Mutating a minibinder against a uracil-DNA glycosylase-like protein

The starting design is a helical minibinder of 90 residues: SDDDENEREFKRLMRSLRKARRFLARLKREGRDEYIQIFFQSFIQFLIRLMRLLRRNRDDSEALRKLRRKYRRYERRFTRLLKKHERKNN

Its target is a uracil-DNA glycosylase-like domain-containing protein, or one domain of it: MSFEPVYNEHSRALILGTWPSPKSREMAFYYGHPQNRFWPMMAALTGEPVPAREDIEAKKQIILRHGLALWDTLERCTITGAADASIKDAVPNDIAALLAKAPIEAVFCNGATAYRIYTKYLQPVSGIAAVKLPSTSPANAACRPEKLREIWGAALLPWINK

Computed backbone of the complex, before any changes:
Amino acid sequence: MSFEPVYNEHSRALILGTWPSPKSREMAFYYGHPQNRFWPMMAALTGEPVPAREDIEAKKQIILRHGLALWDTLERCTITGAADASIKDAVPNDIAALLAKAPIEAVFCNGATAYRIYTKYLQPVSGIAAVKLPSTSPANAACRPEKLREIWGAALLPWINK
Amino acid sequence: SDDDENEREFKRLMRSLRKARRFLARLKREGRDEYIQIFFQSFIQFLIRLMRLLRRNRDDSEALRKLRRKYRRYERRFTRLLKKHERKNN
């Protein structure tokens, strides 16, 4: 099962991954792998302190203070390990329910798999074309942290509340 | 008048939107400059949001003022990126 979405009535831009990794499940929150670049990058882009690894509330506040929302494309699926290619029996999340509760105007997908699933299953419901972003996962080692911040910043800085 | 100013602003935004879409389509055909494409994809969505707010609210709200400030920053970046790309391809 995916995590609950992080959003409020001011959330304008939605960030989507595919599905929680095993390490994120152990940490009980999005992008929990110690080597995942998401939280240090988001701290840099928003000007917030880098949140402590276990500080779920600080992570939520980075998202909520800045007009963002956080979720995954899949509610559930069958997966062997963390490999996106092993995903089977996929059930998409109900994006219409989120859109009824938050004024989302832009969608950003963390990685190619999230983008492919969103475009096929979620975009027909949302009517919002997503922007594909390079994965923050440590498995995407070819995209170094500085490049990752540059690309994500180009996409997100117009949407961040600062 | 404020209505005249808003209409001129909307027309400027429409011109920017058309230029950004045309340029993005060109970049996609060339298959190059992926993160310039990403910037323009996000900028197009931002322009649509700003134009929607401008048409729906004639009042000078805090939300509209913040978006106008962001627009001025990112429009300058848009112009620089466009000029840089044209020089590179000439």
């Amino acid at each position: 099962m995916s995590f609950e979405p992080v959003y409020n009535e001011h959330s304008r831009a939605l960030i989507l991954g595919t599905w929680p990794s095993p390490k994120s499940r152990e940490m009980a929150f999005y992008y929990g792998h110690p080597q995942n670049r998401f939280w240090p990058m988001m701290a840099a882009l928003t000007g917030e302190p880098v949140p402590a690894r276990e500080d779920i509330e600080a992570k939520k506040q980075i998202i909520l203070r800045h007009g963002l929302a956080l979720w995954d494309t899949l509610e559930r699926c069958t997966i062997t390990g963390a490999a996106d290619a092993s995903i089977k029996d996929a059930v998409p999340n109900d994006i219409a329910a989120l859109l009824a509760k938050a004024p989302i105007e832009a969608v950003f997908c963390n990685g190619a798999t999230a983008y492919r699933i969103y475009t096929k299953y979620l975009q027909p419901v949302s009517g919002i074309a997503a922007v594909k972003l390079p994965s923050t996962s440590p498995a995407n080692a070819a995209c170094r942290p500085e490049k990752l911040r540059e690309i994500w910043g180009a996409a997100l800085l117009p949407w961040i509340n600062k | 008048s404020d209505d005249d100013e808003n209409e001129r602003e909307f027309k400027r935004l429409m011109r920017s939107l058309r230029k950004a879409r045309r340029f993005l389509a060109r970049l996609k055909r060339e298959g190059r400059d992926e993160y310039i494409q990403i910037f323009f994809q996000s900028f197009i969505q931002f322009l649509i949001r700003l134009m929607r707010l401008l048409r729906r609210n004639r009042d000078d709200s805090e939300a509209l003022r913040k978006l106008r400030r962001k627009y001025r920053r990112y429009e300058r970046r848009f112009t620089r990126l466009l000029k840089k790309h044209e020089r590179k391809n000439n």

The binder rests its second and third helices on the target. On helix 2, Tyr35, Ile38 and Ser42 cover a patch that includes the target's Val131, Ile151 and Ala155, while Gln45 and Arg49 reach target loops. On helix 3, Lys70 and Tyr74 meet the target's Pro158. Throughout, Arg12 and residues numbered above 100 are the target's, and the rest are the binder's. All structures and effects on binding are computed, and none has been tested by experiment.

1. What comes of arginine in place of Ala63, a helix 3 residue with no steady target contact? Predicted binding is essentially unchanged, so the starting design remains the baseline, the best design so far. The arginine lies against the target's Arg12, where like charges may cancel any gain from contact.

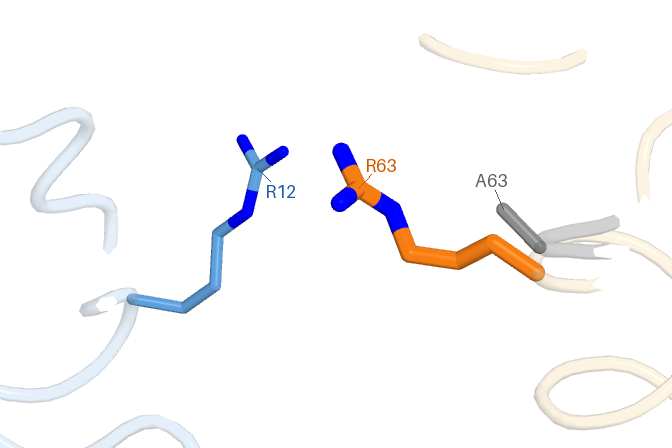
Arginine in place of Ala63 beside target Arg12, with the old side chain gray, the new one orange and the target blue. In every panel, a dashed line is a polar contact in that particular model; some don't hold up in repeat predictions, and the text doesn't count them.

2. How does a candidate fare with phenylalanine in place of Tyr35, asparagine in place of Ser42 and glycine in place of Tyr74? Tyr35 hydrogen-bonds to Lys147, Ser42 bonds to Trp159 and the Ala155 backbone, and Tyr74 touches Pro158. Predicted binding is far weaker, and the baseline stays. No reliable pose emerges to show which mutation is responsible.

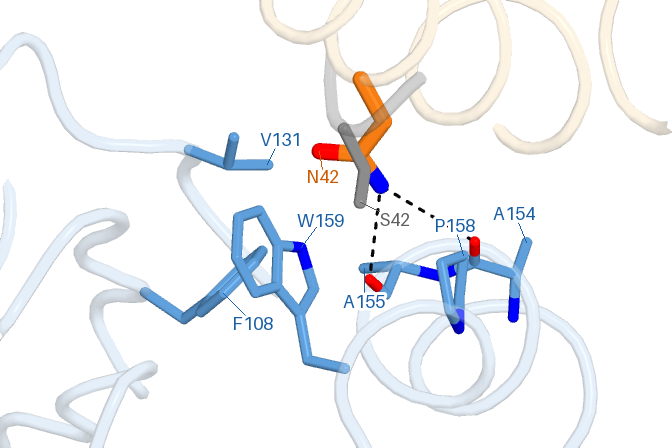
Asparagine in place of Ser42, with target Phe108, Ala155 and Trp159.

3. What about alanine in place of Tyr35 and arginine in place of Lys66? The tyrosine lies against Lys147, Glu150 and Ile151, while the lysine, on helix 3, has no steady partner. Predicted affinity is higher, and both mutations enter the baseline. Ala35 still touches Glu150 and Ile151, and Arg66 forms a salt bridge with Glu105, close to Arg12. The binder shifts, bringing Glu34 onto Ile151 and Phe46 onto Trp159 but losing Ser42's hydrogen bonds. Either the salt bridge or the new seating could explain the gain.

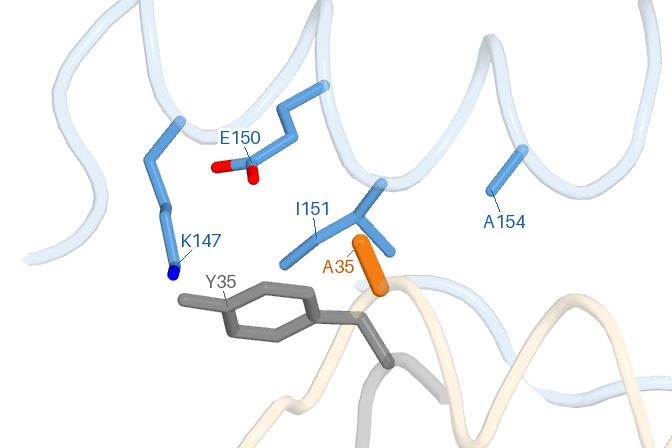
Alanine in place of Tyr35, with target Lys147, Glu150 and Ile151.

4. Does arginine in place of Lys84, which has no lasting target contact from helix 3, matter? Predicted affinity is about the same, and the baseline stands. The arginine finds no partner either.

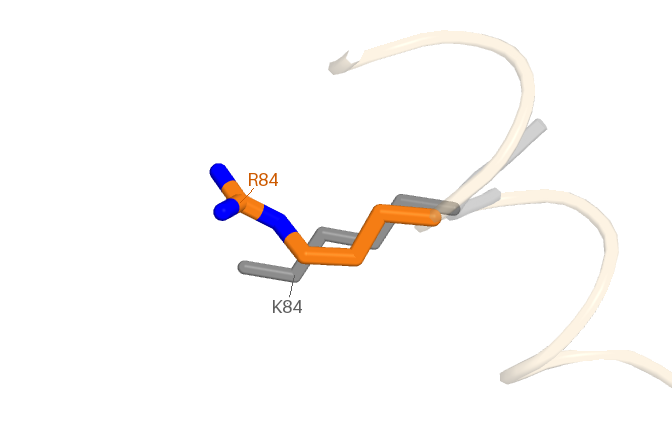
Arginine in place of Lys84, with no target residue near enough to draw.

5. What follows from histidine in place of Arg49 and glutamate in place of Lys70? Arg49 now touches Ile128, while Lys70 rests on Trp159 and hydrogen-bonds to the Pro158 backbone. The calculation strongly disfavors the pair, which is dropped. The pose is uncertain, but glutamate's inability to donate lysine's hydrogen bond may contribute.

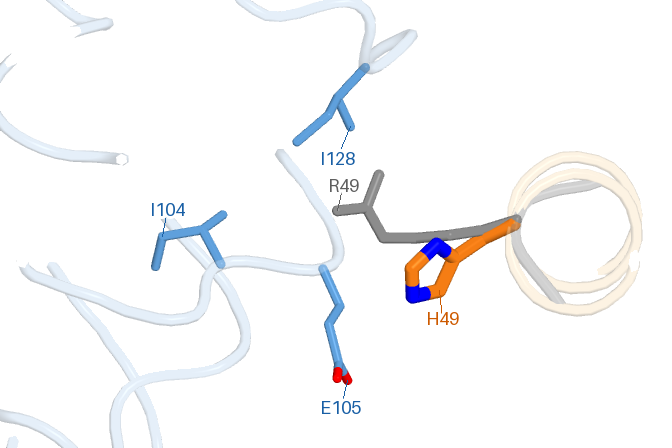
Histidine in place of Arg49, overlaid on the earlier pose near target Glu105 and Ile128.

6. What happens with tyrosine in place of Ala35, which touches Glu150 and Ile151, and tryptophan in place of Lys70, the partner of Pro158 and Trp159? Predicted binding is reduced, and neither is kept. Tyr35 meets Lys147 and Ile151, and Trp70 meets Leu157 and Pro158. The binder shifts and loses Arg66's salt bridge, perhaps to accommodate the larger rings.

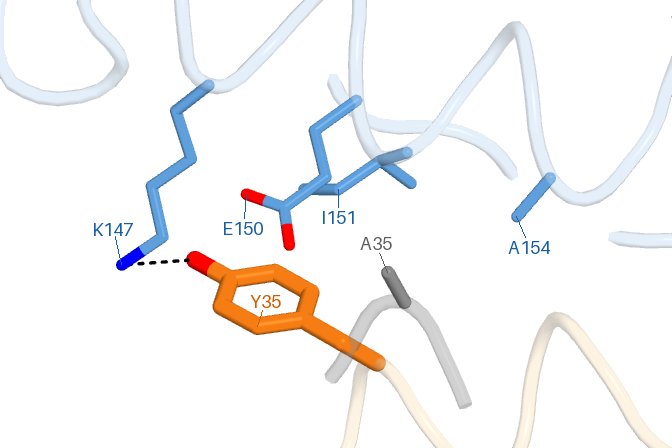
Tyrosine in place of Ala35, with target Lys147, Glu150 and Ile151.

7. How does tryptophan in place of Glu34, a helix 2 residue touching Ile151, perform? Predicted affinity is much lower, so glutamate stays. The model cannot place this candidate reliably; the ring may be too bulky, or the charge may be missed.

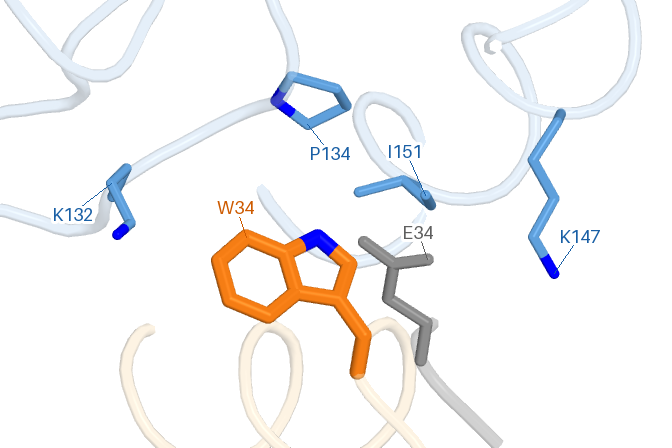
Tryptophan in place of Glu34, with target Lys132, Lys147 and Ile151.

8. What about alanine in place of Gln45, which touches Ala129 and hydrogen-bonds to the Ala130 backbone? Predicted binding is far stronger, and this becomes the baseline. Alanine only grazes Ala129, so the contacts do not explain the gain. Possibly burying glutamine's polar amide costs more than its hydrogen bond repays.

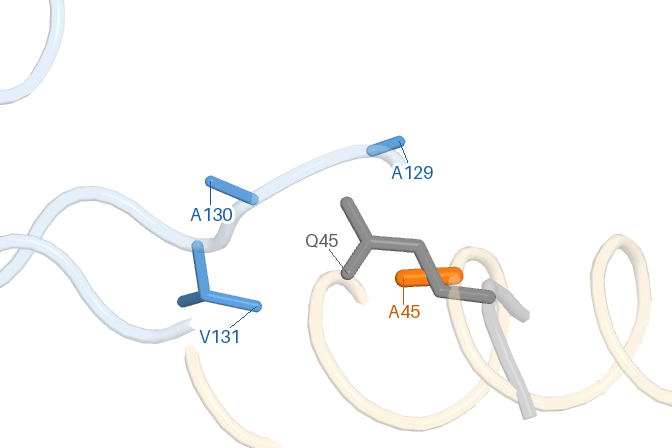
Alanine in place of Gln45, with target Ala129, Ala130 and Val131.

9. What do glutamine in place of Phe46 and tyrosine in place of Arg66 do? Phe46 leans on Trp159 from helix 2, and Arg66 pairs with Glu105. Predicted binding is greatly reduced, and the baseline holds. No dependable pose results, and removing either the aromatic contact or the salt bridge could be the cause.

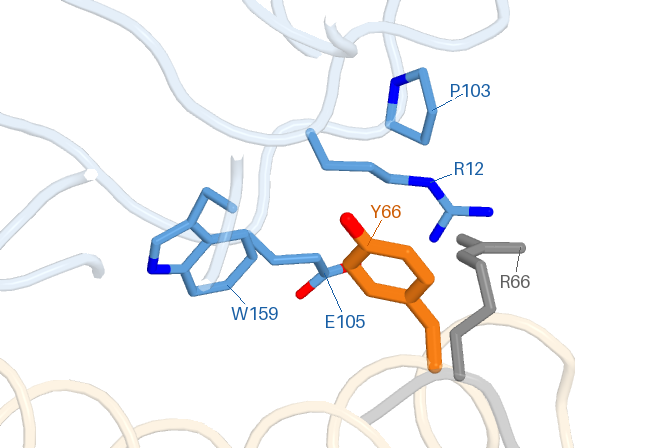
Tyrosine in place of Arg66, with target Arg12, Glu105 and Trp159.

10. What results from valine in place of Ile38, histidine in place of Phe39 and lysine in place of Leu67? Ile38 nestles among Val131, Leu133, Ile151 and Ala155, Phe39 brushes Ala154, and Leu67 touches Glu105. The candidate is strongly disfavored by the calculation and set aside. Its placement is unresolved, though making two hydrophobic positions polar might disturb the interface or the binder's own fold.

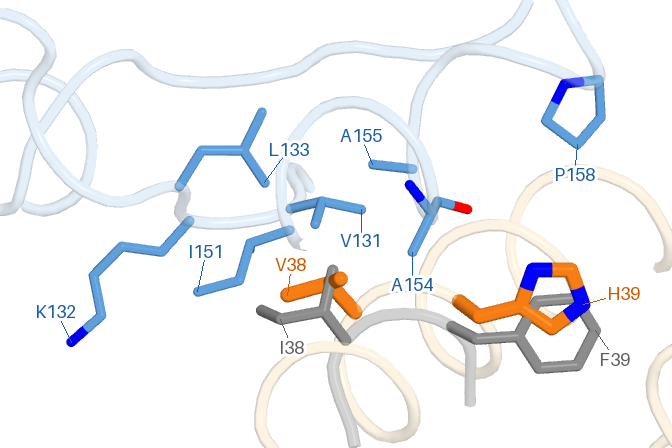
Valine in place of Ile38 and histidine in place of Phe39, with target Val131, Ile151 and Ala154.

11. How about serine in place of Asp33 and leucine in place of Arg73? Asp33, in a loop, has no steady target contact, while Arg73, on helix 3, hydrogen-bonds to the Pro158 backbone. Predicted binding hardly moves, and neither is adopted. Neither new residue engages the target, suggesting that Arg73's bond is dispensable.

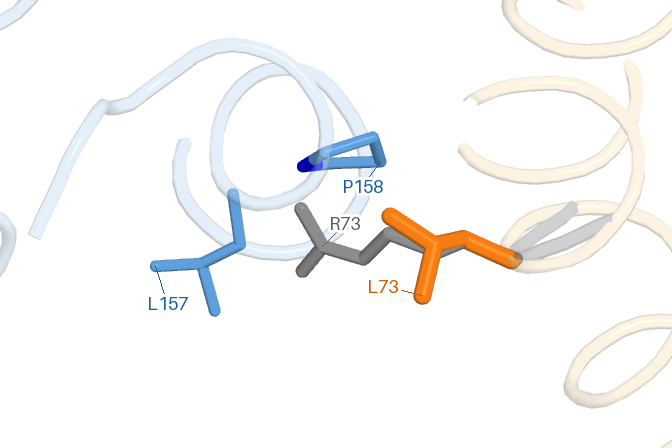
Leucine in place of Arg73, with target Leu157 and Pro158.

12. What is the effect of asparagine in place of Ser42 and lysine in place of Arg66? In this baseline Ser42 again hydrogen-bonds to the Ala155 backbone, and Arg66 bridges to Glu105. Predicted affinity is far lower, and both are discarded. There is no trustworthy pose, but since lysine keeps the charge, suspicion leans toward the asparagine.

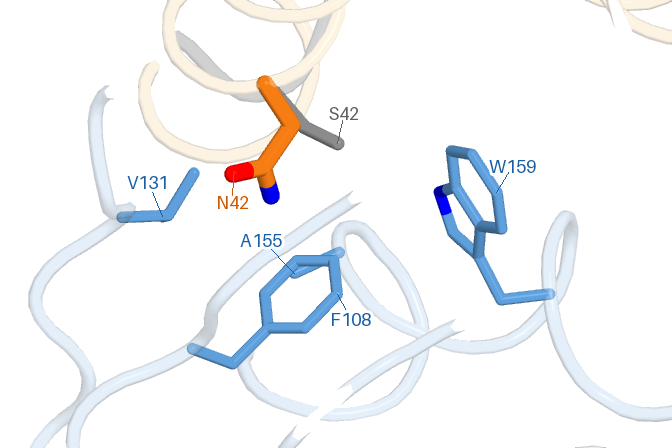
Asparagine in place of Ser42, overlaid on the earlier pose near target Phe108, Ala155 and Trp159.

13. And leucine in place of Ser42, the partner of Ala155, on its own? Predicted binding is much weaker, so serine stays. The model finds no convincing placement. Every candidate with a larger residue here fares badly, which suggests a tight site suited to a small hydrogen-bond donor.

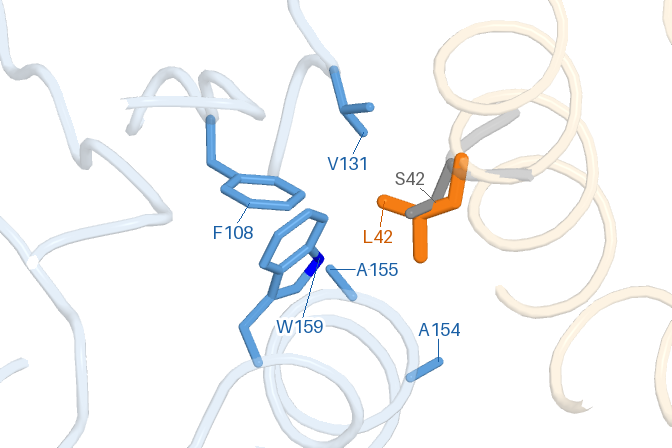
Leucine in place of Ser42, with target Phe108, Ala155 and Trp159.

14. What comes of aspartate in place of Glu34, which touches Ile151, and phenylalanine in place of Ala45, which skims Ala129? Predicted binding is roughly unchanged, and the baseline remains. Asp34 keeps the Ile151 contact, and Phe45 spreads over Ala129, Ala130 and Val131. Position 45 apparently has room, so glutamine's drawback is more likely polarity than size.

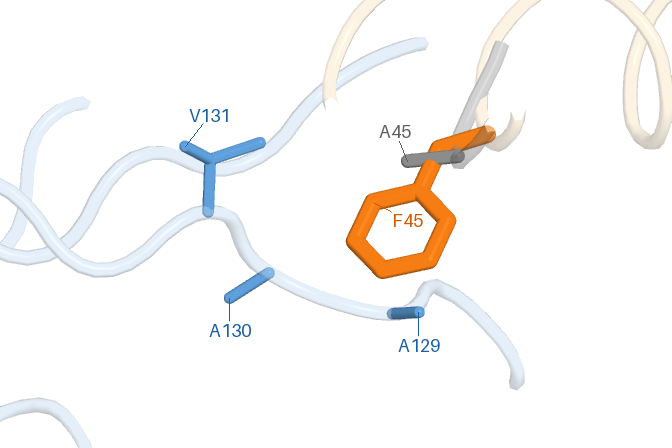
Phenylalanine in place of Ala45, with target Ala129, Ala130 and Val131.

15. How does threonine in place of Ile38 fare, given isoleucine's contacts with Val131, Leu133, Ile151 and Ala155? The calculation favors it, and it joins the baseline. Threonine keeps only Ile151 and Ala155, on the target helix. Lost contacts do not explain a gain, though the smaller side chain may fit more easily.

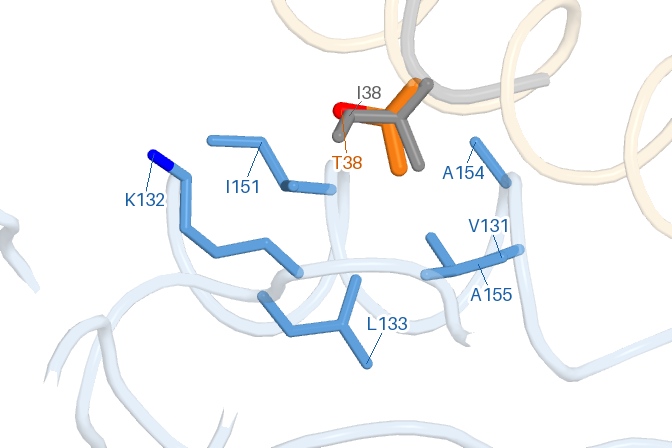
Threonine in place of Ile38, with target Val131, Leu133, Ile151 and Ala155.

16. What happens with asparagine in place of Arg49, arginine in place of Ala63 and alanine in place of Arg77? Arg49 touches Ile128, Ala63 just reaches Glu105, and Arg77, on helix 3, has no steady target contact. Predicted binding is improved, and all three carry forward. Asn49 keeps Ile128 and hydrogen-bonds to the Ala129 backbone, Arg63 forms a salt bridge with Glu105, and Ala77 stays clear. Both new bonds may help, but no mutation can take sole credit, and Arg63 alone makes little difference in the starting design.

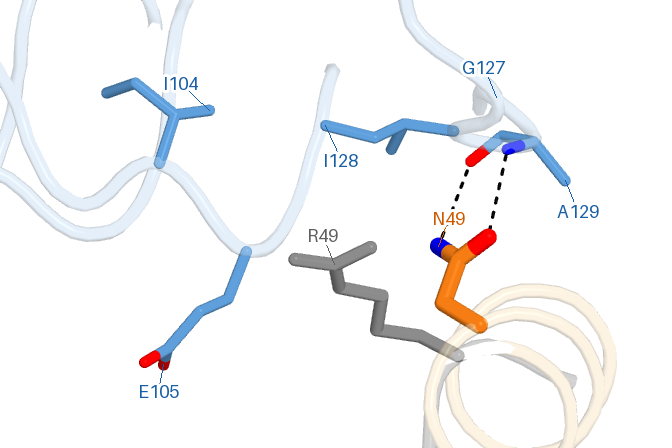
Asparagine in place of Arg49, with target Gly127, Ile128 and Ala129.

17. What about lysine in place of Asn49, which holds Ile128 and Ala129? Predicted binding is far weaker, and asparagine stays. Lysine turns toward Glu105, the backbone bond disappears, and Thr38, Ala45 and Arg52 lose contacts. Asparagine probably helps anchor helix 2 to this target loop.

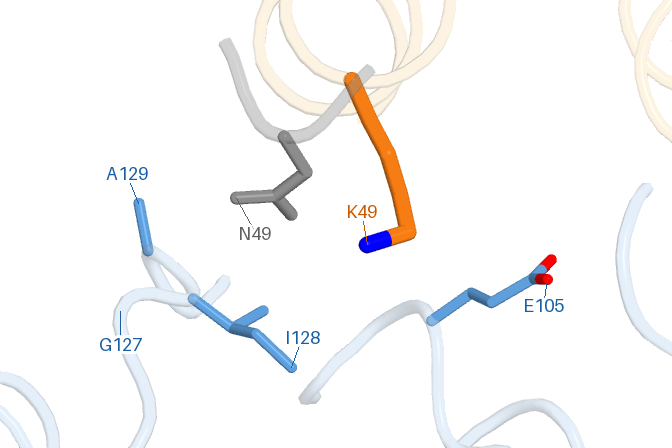
Lysine in place of Asn49, with target Glu105, Ile128 and Ala129.

The best design overall is candidate 16, with a confidently modeled interface and far stronger predicted binding than the start: SDDDENEREFKRLMRSLRKARRFLARLKREGRDEAIQTFFQSFIAFLINLMRLLRRNRDDSERLRRLRRKYRRYERAFTRLLKKHERKNN

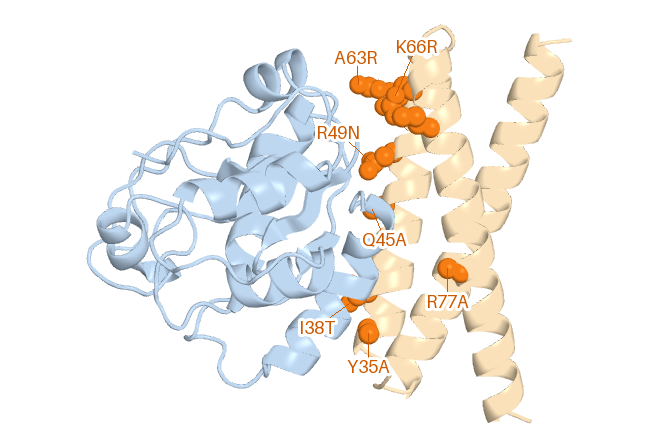
The final complex, with the target pale blue, the binder pale orange and side chains that differ from the start as orange spheres.

On helix 2, the predictions favor compact residues facing the target helix: Ala35 at Glu150, Thr38 at Ile151 and Ala155, and Ser42 bonding to the Ala155 backbone. They also favor an acidic residue at 34, a nonpolar one at 45, aromatic Phe46 against Trp159, and Asn49 bonding to the Ala129 backbone, with Arg52 bonding to that of Gly127.

On helix 3, the favored design surrounds Glu105 with Leu67 and the positively charged Arg63 and Arg66, while Lys70 and Tyr74 supply contact and hydrogen bonds at Pro158 and Trp159. Several of these preferences rest on mutations made together.

The predictions argue most directly against tryptophan at 34, a larger residue at 42 and lysine at 49. Combinations that replace Phe46, Arg66, Leu67, Lys70 or Tyr74 are also disfavored, and extra contact alone does not ensure higher predicted affinity.